# Substitutions in a minibinder against a Micromonospora DUF4352 protein

The target, a DUF4352 domain-containing protein: MPVLEGPAAEGASWPDGLTAKLVAVEQVPNAWGVDVPKSRAIVRLTLEVRNGTQDVLPLMPGNGEMDLMYGPNREDAELEAGYDWPDGEKQKLLQADAGNRIPVGGSGRLVESSSVPVSALGDLTVEVELPATDGERLPFTLTDVEALLKQVR

The starting 93-residue minibinder: MFVLLDIFLFEDGERPKLNSGAGVDYSGYYVVRIKVKDEEELLEVVKRVLAAFGFSDVELLEKLEYRRRTGRRIIKYLFRLPDGKYILVKARF

Folding the sequences together gives this model.
């Protein structure tokens, strides 16, 4: 199976002109006491997607995904929301703008959080899957993601 | 087991598609993490979450289940509210 892969610093590109780049990789504190062990670090990813294709891209969080992986075996990170129902109310997102779609020549952003072992922060990989207007788009694997990692105080 | 839920509210009356890249604009978006005993419990806990958010008496219209290349399991539910609006819930394991 063909694999698209390259360093995160160079971003992802597809033959139809779609591109994507991690514009932030942030280790964020677990300041609110959600159920994340101290042996794990919370990593927040911000992906900027630029639509250089010839069609409107129907990108909403449910149609595009990032998978953070760690270590040489590329194990899956644990997904994080910042709070657990029913105890948390710290994060509600109401989205009422046109960011669900990216017009030709436009851009949009996806943000996702997950956790990895603290010991694994030096070996991070992100697989990006984005929709296509016809057929299927091959996922792009971003390597060396740890080179972009910043700690947020 | 923990499950991350993305909950999308669609107020403009257009039915969202679960398996298509042709999206419909959502008017509300919530992210929560839940804990379920197993998959059989998932739908019931999802309905309780929706009710807690003010979305009671939902009708399940569609379910889509797949795995990403990484192996991560995804379940999507499409619900209809009594007033004809739609809710899409994406569950990620």
């Amino acid at each position: 199976m063909p694999v698209l892969e390259g360093p995160a610093a160079e971003g992802a590109s597809w033959p139809d002109g779609l591109t994507a780049k991690l514009v932030a990789v942030e280790q964020v504190p677990n300041a609110w006491g959600v159920d994340v062990p101290k042996s794990r670090a919370i990593v927040r990813l911000t992906l900027e997607v630029r639509n250089g294709t010839q069609d409107v891209l129907p990108l909403m969080p449910g149609n595009g995904e990032m998978d953070l992986m760690y270590g040489p075996n590329r194990e899956d990170a644990e997904l994080e929301a910042g709070y657990d129902w029913p105890d948390g109310e710290k994060q509600k997102l109401l989205q009422a703008d046109a960011g669900n779609r990216i017009p030709v020549g436009g851009s949009g952003r996806l943000v996702e959080s997950s956790s990895v072992p603290v010991s694994a922060l030096g070996d991070l990989t992100v697989e990006v899957e984005l929709p296509a207007t016809d057929g299927e788009r091959l996922p792009f694997t971003l390597t060396d993601v740890e080179a972009l990692l910043k700690q947020v105080r | 087991m923990f499950v991350l839920l993305d909950i999308f509210l669609f107020e403009d009356g257009e039915r969202p598609k679960l398996n298509s890249g042709a999206g419909v604009d959502y008017s509300g978006y919530y992210v929560v993490r839940i804990k379920v005993k197993d998959e059989e419990e998932l739908l019931e806990v999802v309905k309780r979450v929706l009710a807690a958010f003010g979305f009671s008496d939902v009708e399940l219209l569609e379910k889509l289940e797949y795995r990403r290349r990484t192996g991560r399991r995804i379940i999507k539910y499409l619900f209809r509210l009594p007033d004809g609006k739609y809710i899409l819930v994406k569950a990620r394991f």

The site spans target strands and loops, with acidic residues such as E65, D67, E127 and E129 and nonpolar ones such as P61, L79 and W85. All structures and effects here are computed by comparing predicted interfaces, and none is measured. Each variant is built on, and compared with, the current lead, the best design so far.

## Y30→E/R69→W

What does Y30→E/R69→W do to the starting binder? Predicted affinity is about the same. Strand position 30 loses contact with target L94, and loop position 69 gives up its salt bridge to E127. The tryptophan lies against M1, E136, L138 and P139, and its backbone hydrogen-bonds to E129, which may compensate.

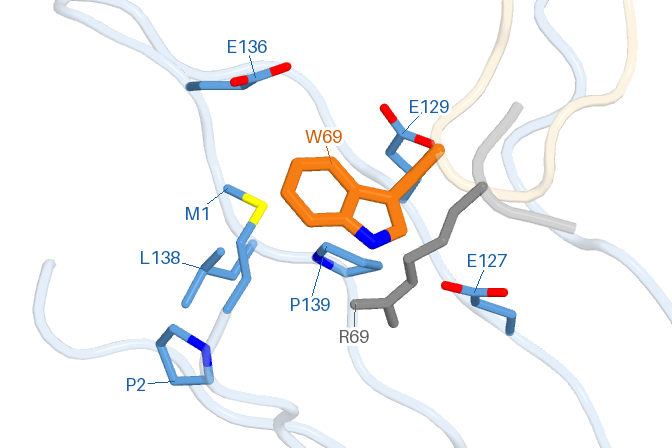
R69→W near target E127, E129 and P139, with the old side chain gray, the new one orange and target residues blue. These views use one predicted model apiece and draw its polar contacts as dashes; the text counts only contacts that most of the models share.

## F2→Y/R69→Q

How does F2→Y/R69→Q fare? It leaves predicted affinity essentially unchanged. The new hydroxyl lets binder Y2, on the first strand, hydrogen-bond to target D35. Q69 stays against P139 and trades the E127 salt bridge for a hydrogen bond to E136.

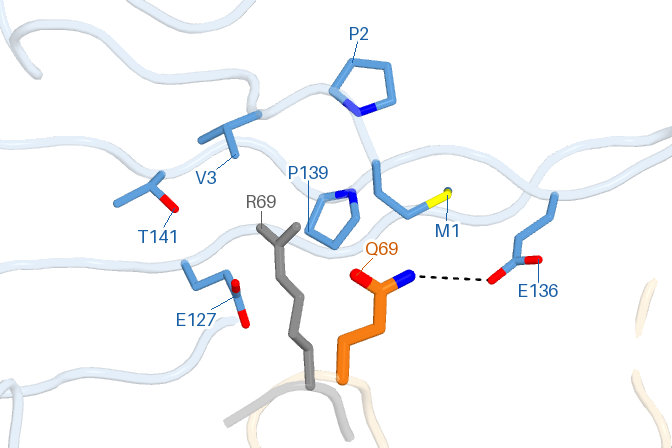
R69→Q with target E127, E136 and P139.

## F8→M/Y26→W

What comes of F8→M/Y26→W? Predicted affinity holds steady. On the first strand, M8 keeps target G62 but loses M60 and P61. The larger ring at loop position 26 retains its contacts and adds A96 and G99, so gains and losses may cancel.

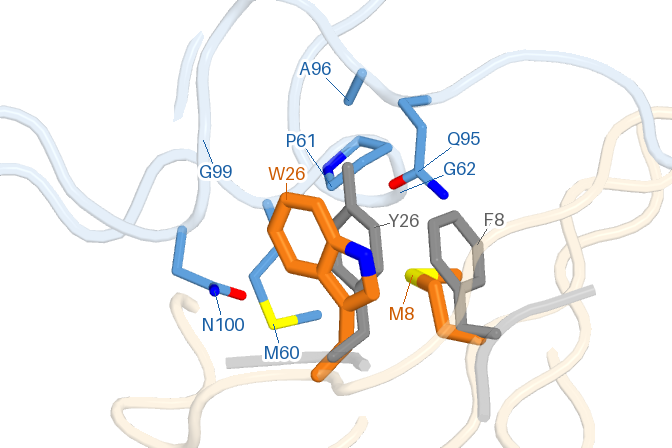
F8→M and Y26→W around target M60, P61, G62 and N100.

## T70→S

Does T70→S matter? Yes, predicted affinity is higher, and this variant becomes the current lead. Serine keeps the hydrogen bond to target D67, while packing against E127 gives way to a hydrogen bond from the binder's backbone. Removing a methyl group may let this loop settle more favorably.

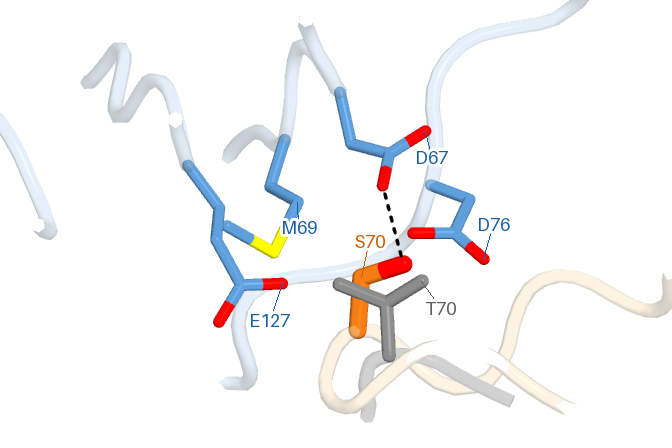
T70→S beside target D67 and E127.

## V31→T/R68→K

What follows from V31→T/R68→K? Predicted affinity rises, and both substitutions are carried forward. In the current lead, strand residue R68 forms a salt bridge only with target D67, whereas lysine also pairs with E65 and E129. Position 31 only grazes the target before and after. Better charge pairing is a plausible cause, though neither substitution is tested alone.

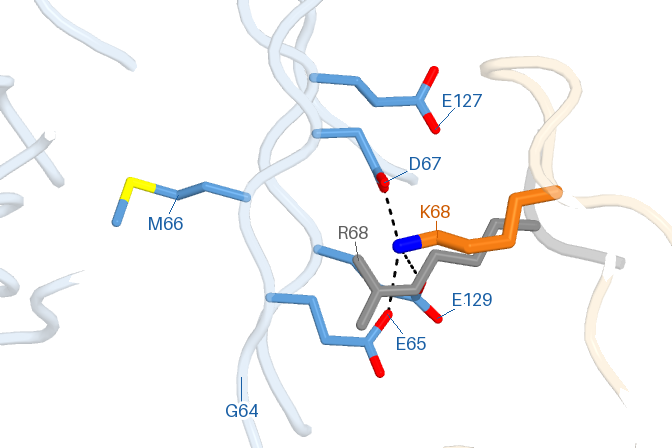
R68→K among target E65, D67 and E129.

## F53→L/K68→P

How does the binder respond to F53→L/K68→P? Predicted affinity is far lower. Helix position 53 loses contact with target E89, position 68 loses all its salt bridges, and the binder shifts on the target. Proline has no charge and lacks the backbone NH used in strand pairing, so it may disturb both interface and fold.

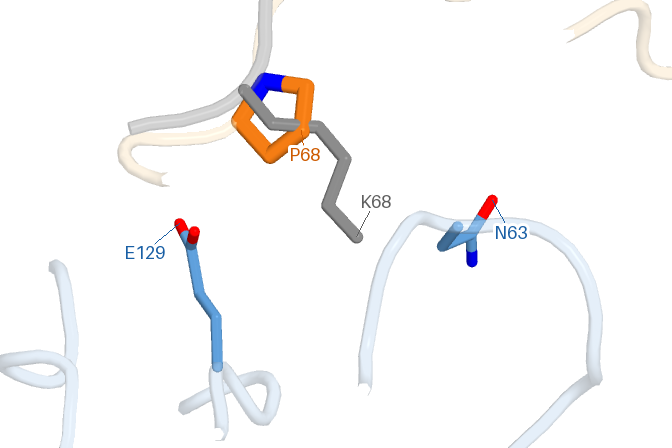
K68→P near target N63 and E129, with the old binder laid onto the new pose.

## F8→Y/G23→N

What is the effect of F8→Y/G23→N? Predicted affinity barely moves. Y8 adds hydrogen bonds to the target backbone at P61 and G62, and both it and loop residue N23 touch M60. Binder V24 and Y26 lose hydrogen bonds nearby, perhaps offsetting the gain.

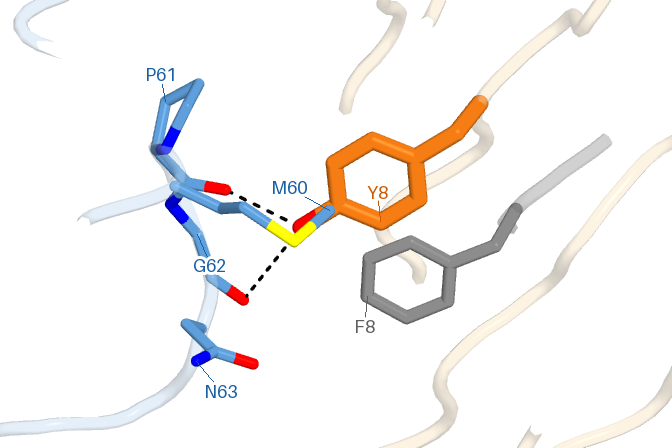
F8→Y beside target M60, P61 and G62.

## G71→N/R72→K

What happens with G71→N/R72→K on the fourth strand? Predicted affinity falls. N71 gains a hydrogen bond to target D76, but K72 merely rests against that residue. Arginine's salt bridge to D67, its hydrogen bonds with D76 and A77 and its L79 contact disappear, and the pose moves. Lysine's single amino group may be unable to replace the broad guanidinium group.

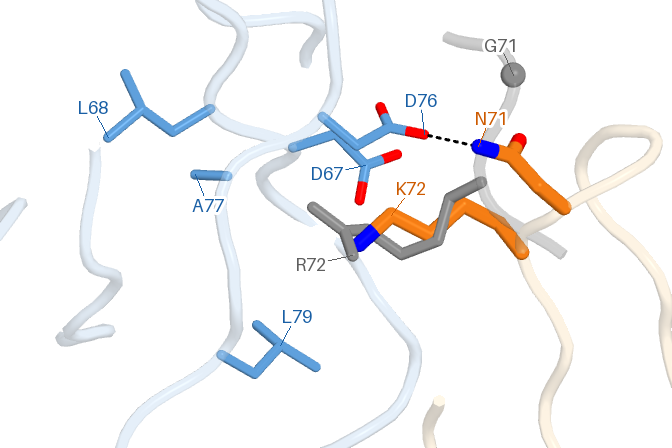
G71→N and R72→K near target D67, D76, A77 and L79.

## K68→R/S70→T

What if K68→R/S70→T restores these starting residues? Predicted affinity is lower. R68 still pairs with target E65, D67 and E129, so salt bridges alone do not explain the drop. T70 regains a hydrogen bond to D67 but loses M69 contact and the backbone bond to E127, consistent with the earlier preference for serine.

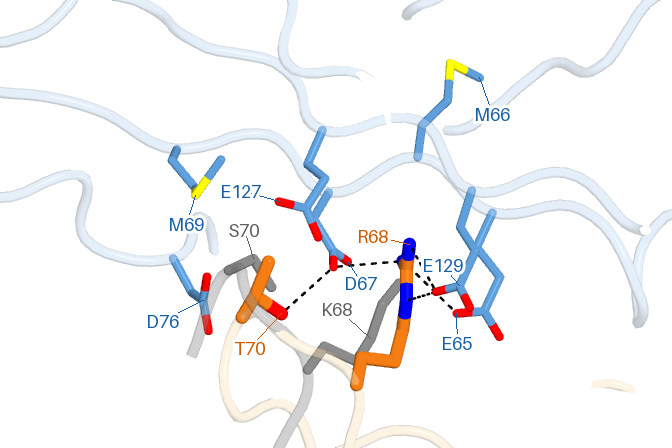
K68→R and S70→T facing target E65, D67, E127 and E129.

## G21→R/I87→V

Where does G21→R/I87→V leave the design? Its predicted affinity is higher, making it the current lead. Loop residue G21 only brushes the target, while arginine forms a salt bridge with E136 and a backbone-to-backbone hydrogen bond with A132. Strand position 87 has no lasting target contact either way. Arginine is the likelier contributor, but its effect is not isolated.

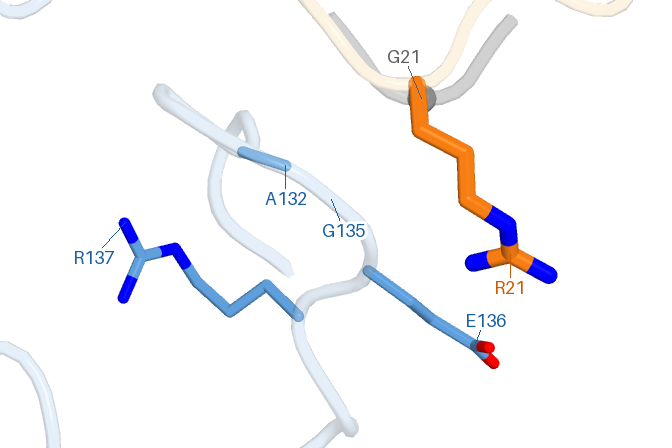
G21→R near target A132 and E136.

## Y29→D

What does Y29→D do on the second strand? Predicted affinity drops sharply. Tyrosine lies against target P61, G62 and L94 and pairs its backbone with L94. Aspartate hardly reaches the target, and binder R21 also loses its bond to A132. A short, charged side chain probably suits this nonpolar patch poorly.

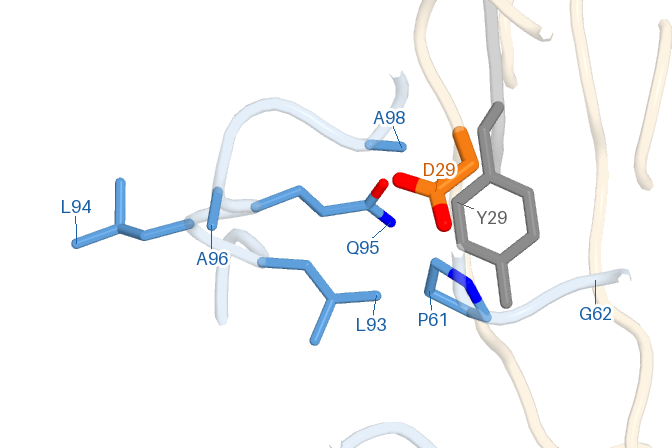
Y29→D with target P61, G62 and L94.

## R33→M/K90→R

How does R33→M/K90→R compare? Predicted affinity is much lower. M33 lies along target L79, E80, A81 and Y83, but arginine's salt bridges to E80 and D84 and backbone pairing with W85 are gone. Binder strand position 90, though still positive, loses its E65 salt bridge and G62 hydrogen bond. The binder also moves, and either substitution could be responsible.

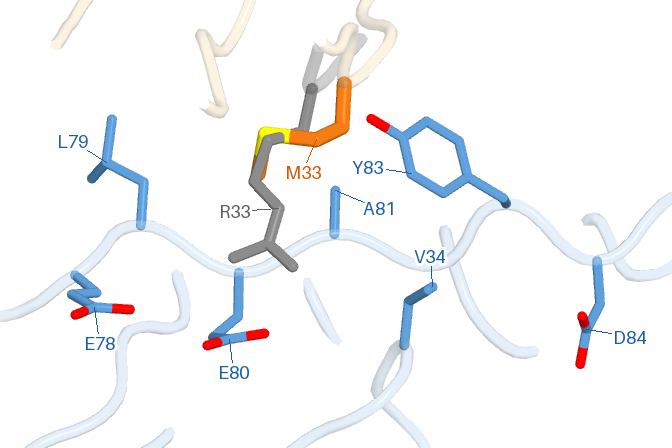
R33→M near target L79, E80, Y83 and D84.

## R69→M

What about R69→M alone? Predicted affinity declines. Methionine still touches target P139 but loses the E127 salt bridge and the hydrogen bonds to P139 and T141. The earlier tryptophan and glutamine variants, each carrying a second substitution, made a replacement hydrogen bond here. Methionine makes none, which may explain the difference.

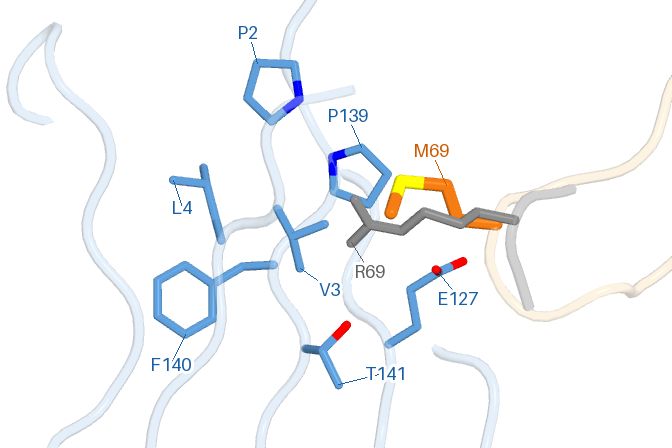
R69→M beside target E127, P139 and T141.

## F53→L

And F53→L by itself? It lowers predicted affinity. In the current lead, this helix phenylalanine rests on target K90, a contact the smaller leucine does not sustain. Binder R21 also rearranges. The drop is milder than with K68→P included, suggesting that proline added to that earlier loss.

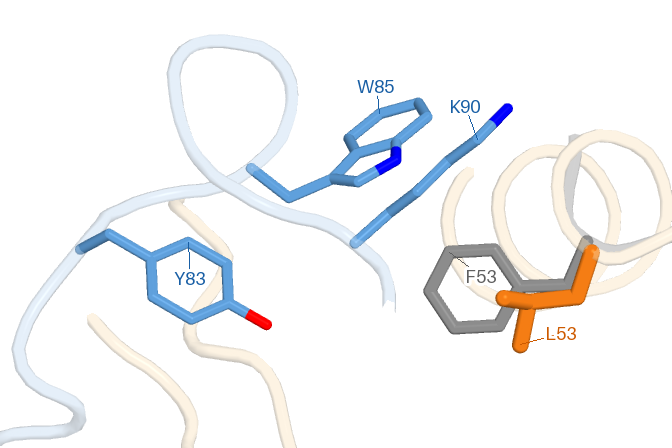
F53→L near target Y83, W85 and K90.

## D25→I/I34→Q

What results from D25→I/I34→Q? Predicted affinity is far lower, and no reliable pose emerges, so the new contacts are unknown. In the current lead, loop residue D25 forms a salt bridge with target R101, and strand residue I34 sits against W85. Removing the charge or placing an amide against that ring could each be costly.

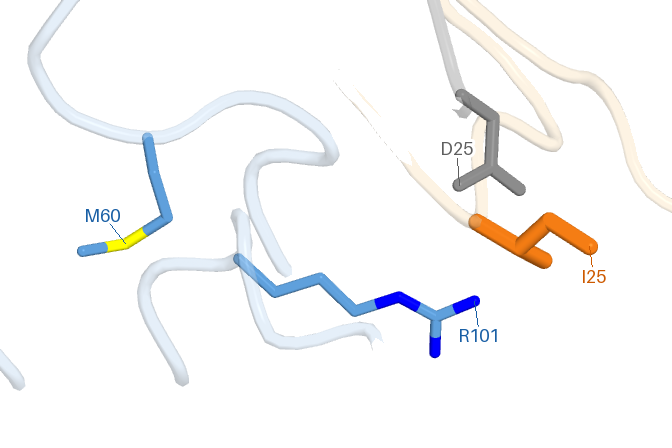
D25→I with target M60 and R101.

## What does this target want from a binder?

The best design overall carries G21→R/V31→T/R68→K/T70→S/I87→V. Its predicted affinity is far higher than the starting binder's, and its interface is modelled with confidence.

Its sequence: MFVLLDIFLFEDGERPKLNSRAGVDYSGYYTVRIKVKDEEELLEVVKRVLAAFGFSDVELLEKLEYRKRSGRRIIKYLFRLPDGKYVLVKARF

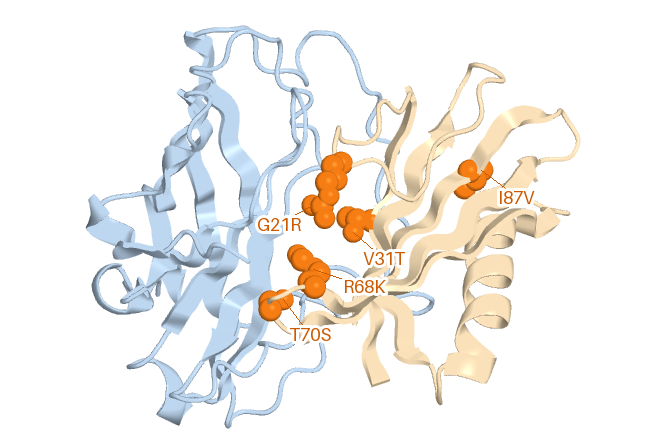
The final complex, with the target pale blue, the binder pale orange and side chains that differ from the start as orange spheres.

The predictions favor positive binder side chains facing the target's acids: R21 at E136, R33 at E80 and D84, K68 at E65, D67 and E129, R72 at D67, and K90 at E65. They also favor keeping D25 opposite target R101 and I34 against W85. These preferences all rest on paired substitutions.

Single substitutions give firmer support for aromatic Y29 over target P61 and L94, aromatic F53 against target K90, small S70 beside D67 and E127, and R69 with its polar bonds to E127, P139 and T141. Binder positions 2, 8, 23, 26 and 30 appear more tolerant.

The predictions argue against aspartate at 29, leucine at 53, methionine at 69 and probably proline at 68. Keeping the charge is no guarantee either, since every variant exchanging lysine and arginine at 72 or 90 has lower predicted affinity.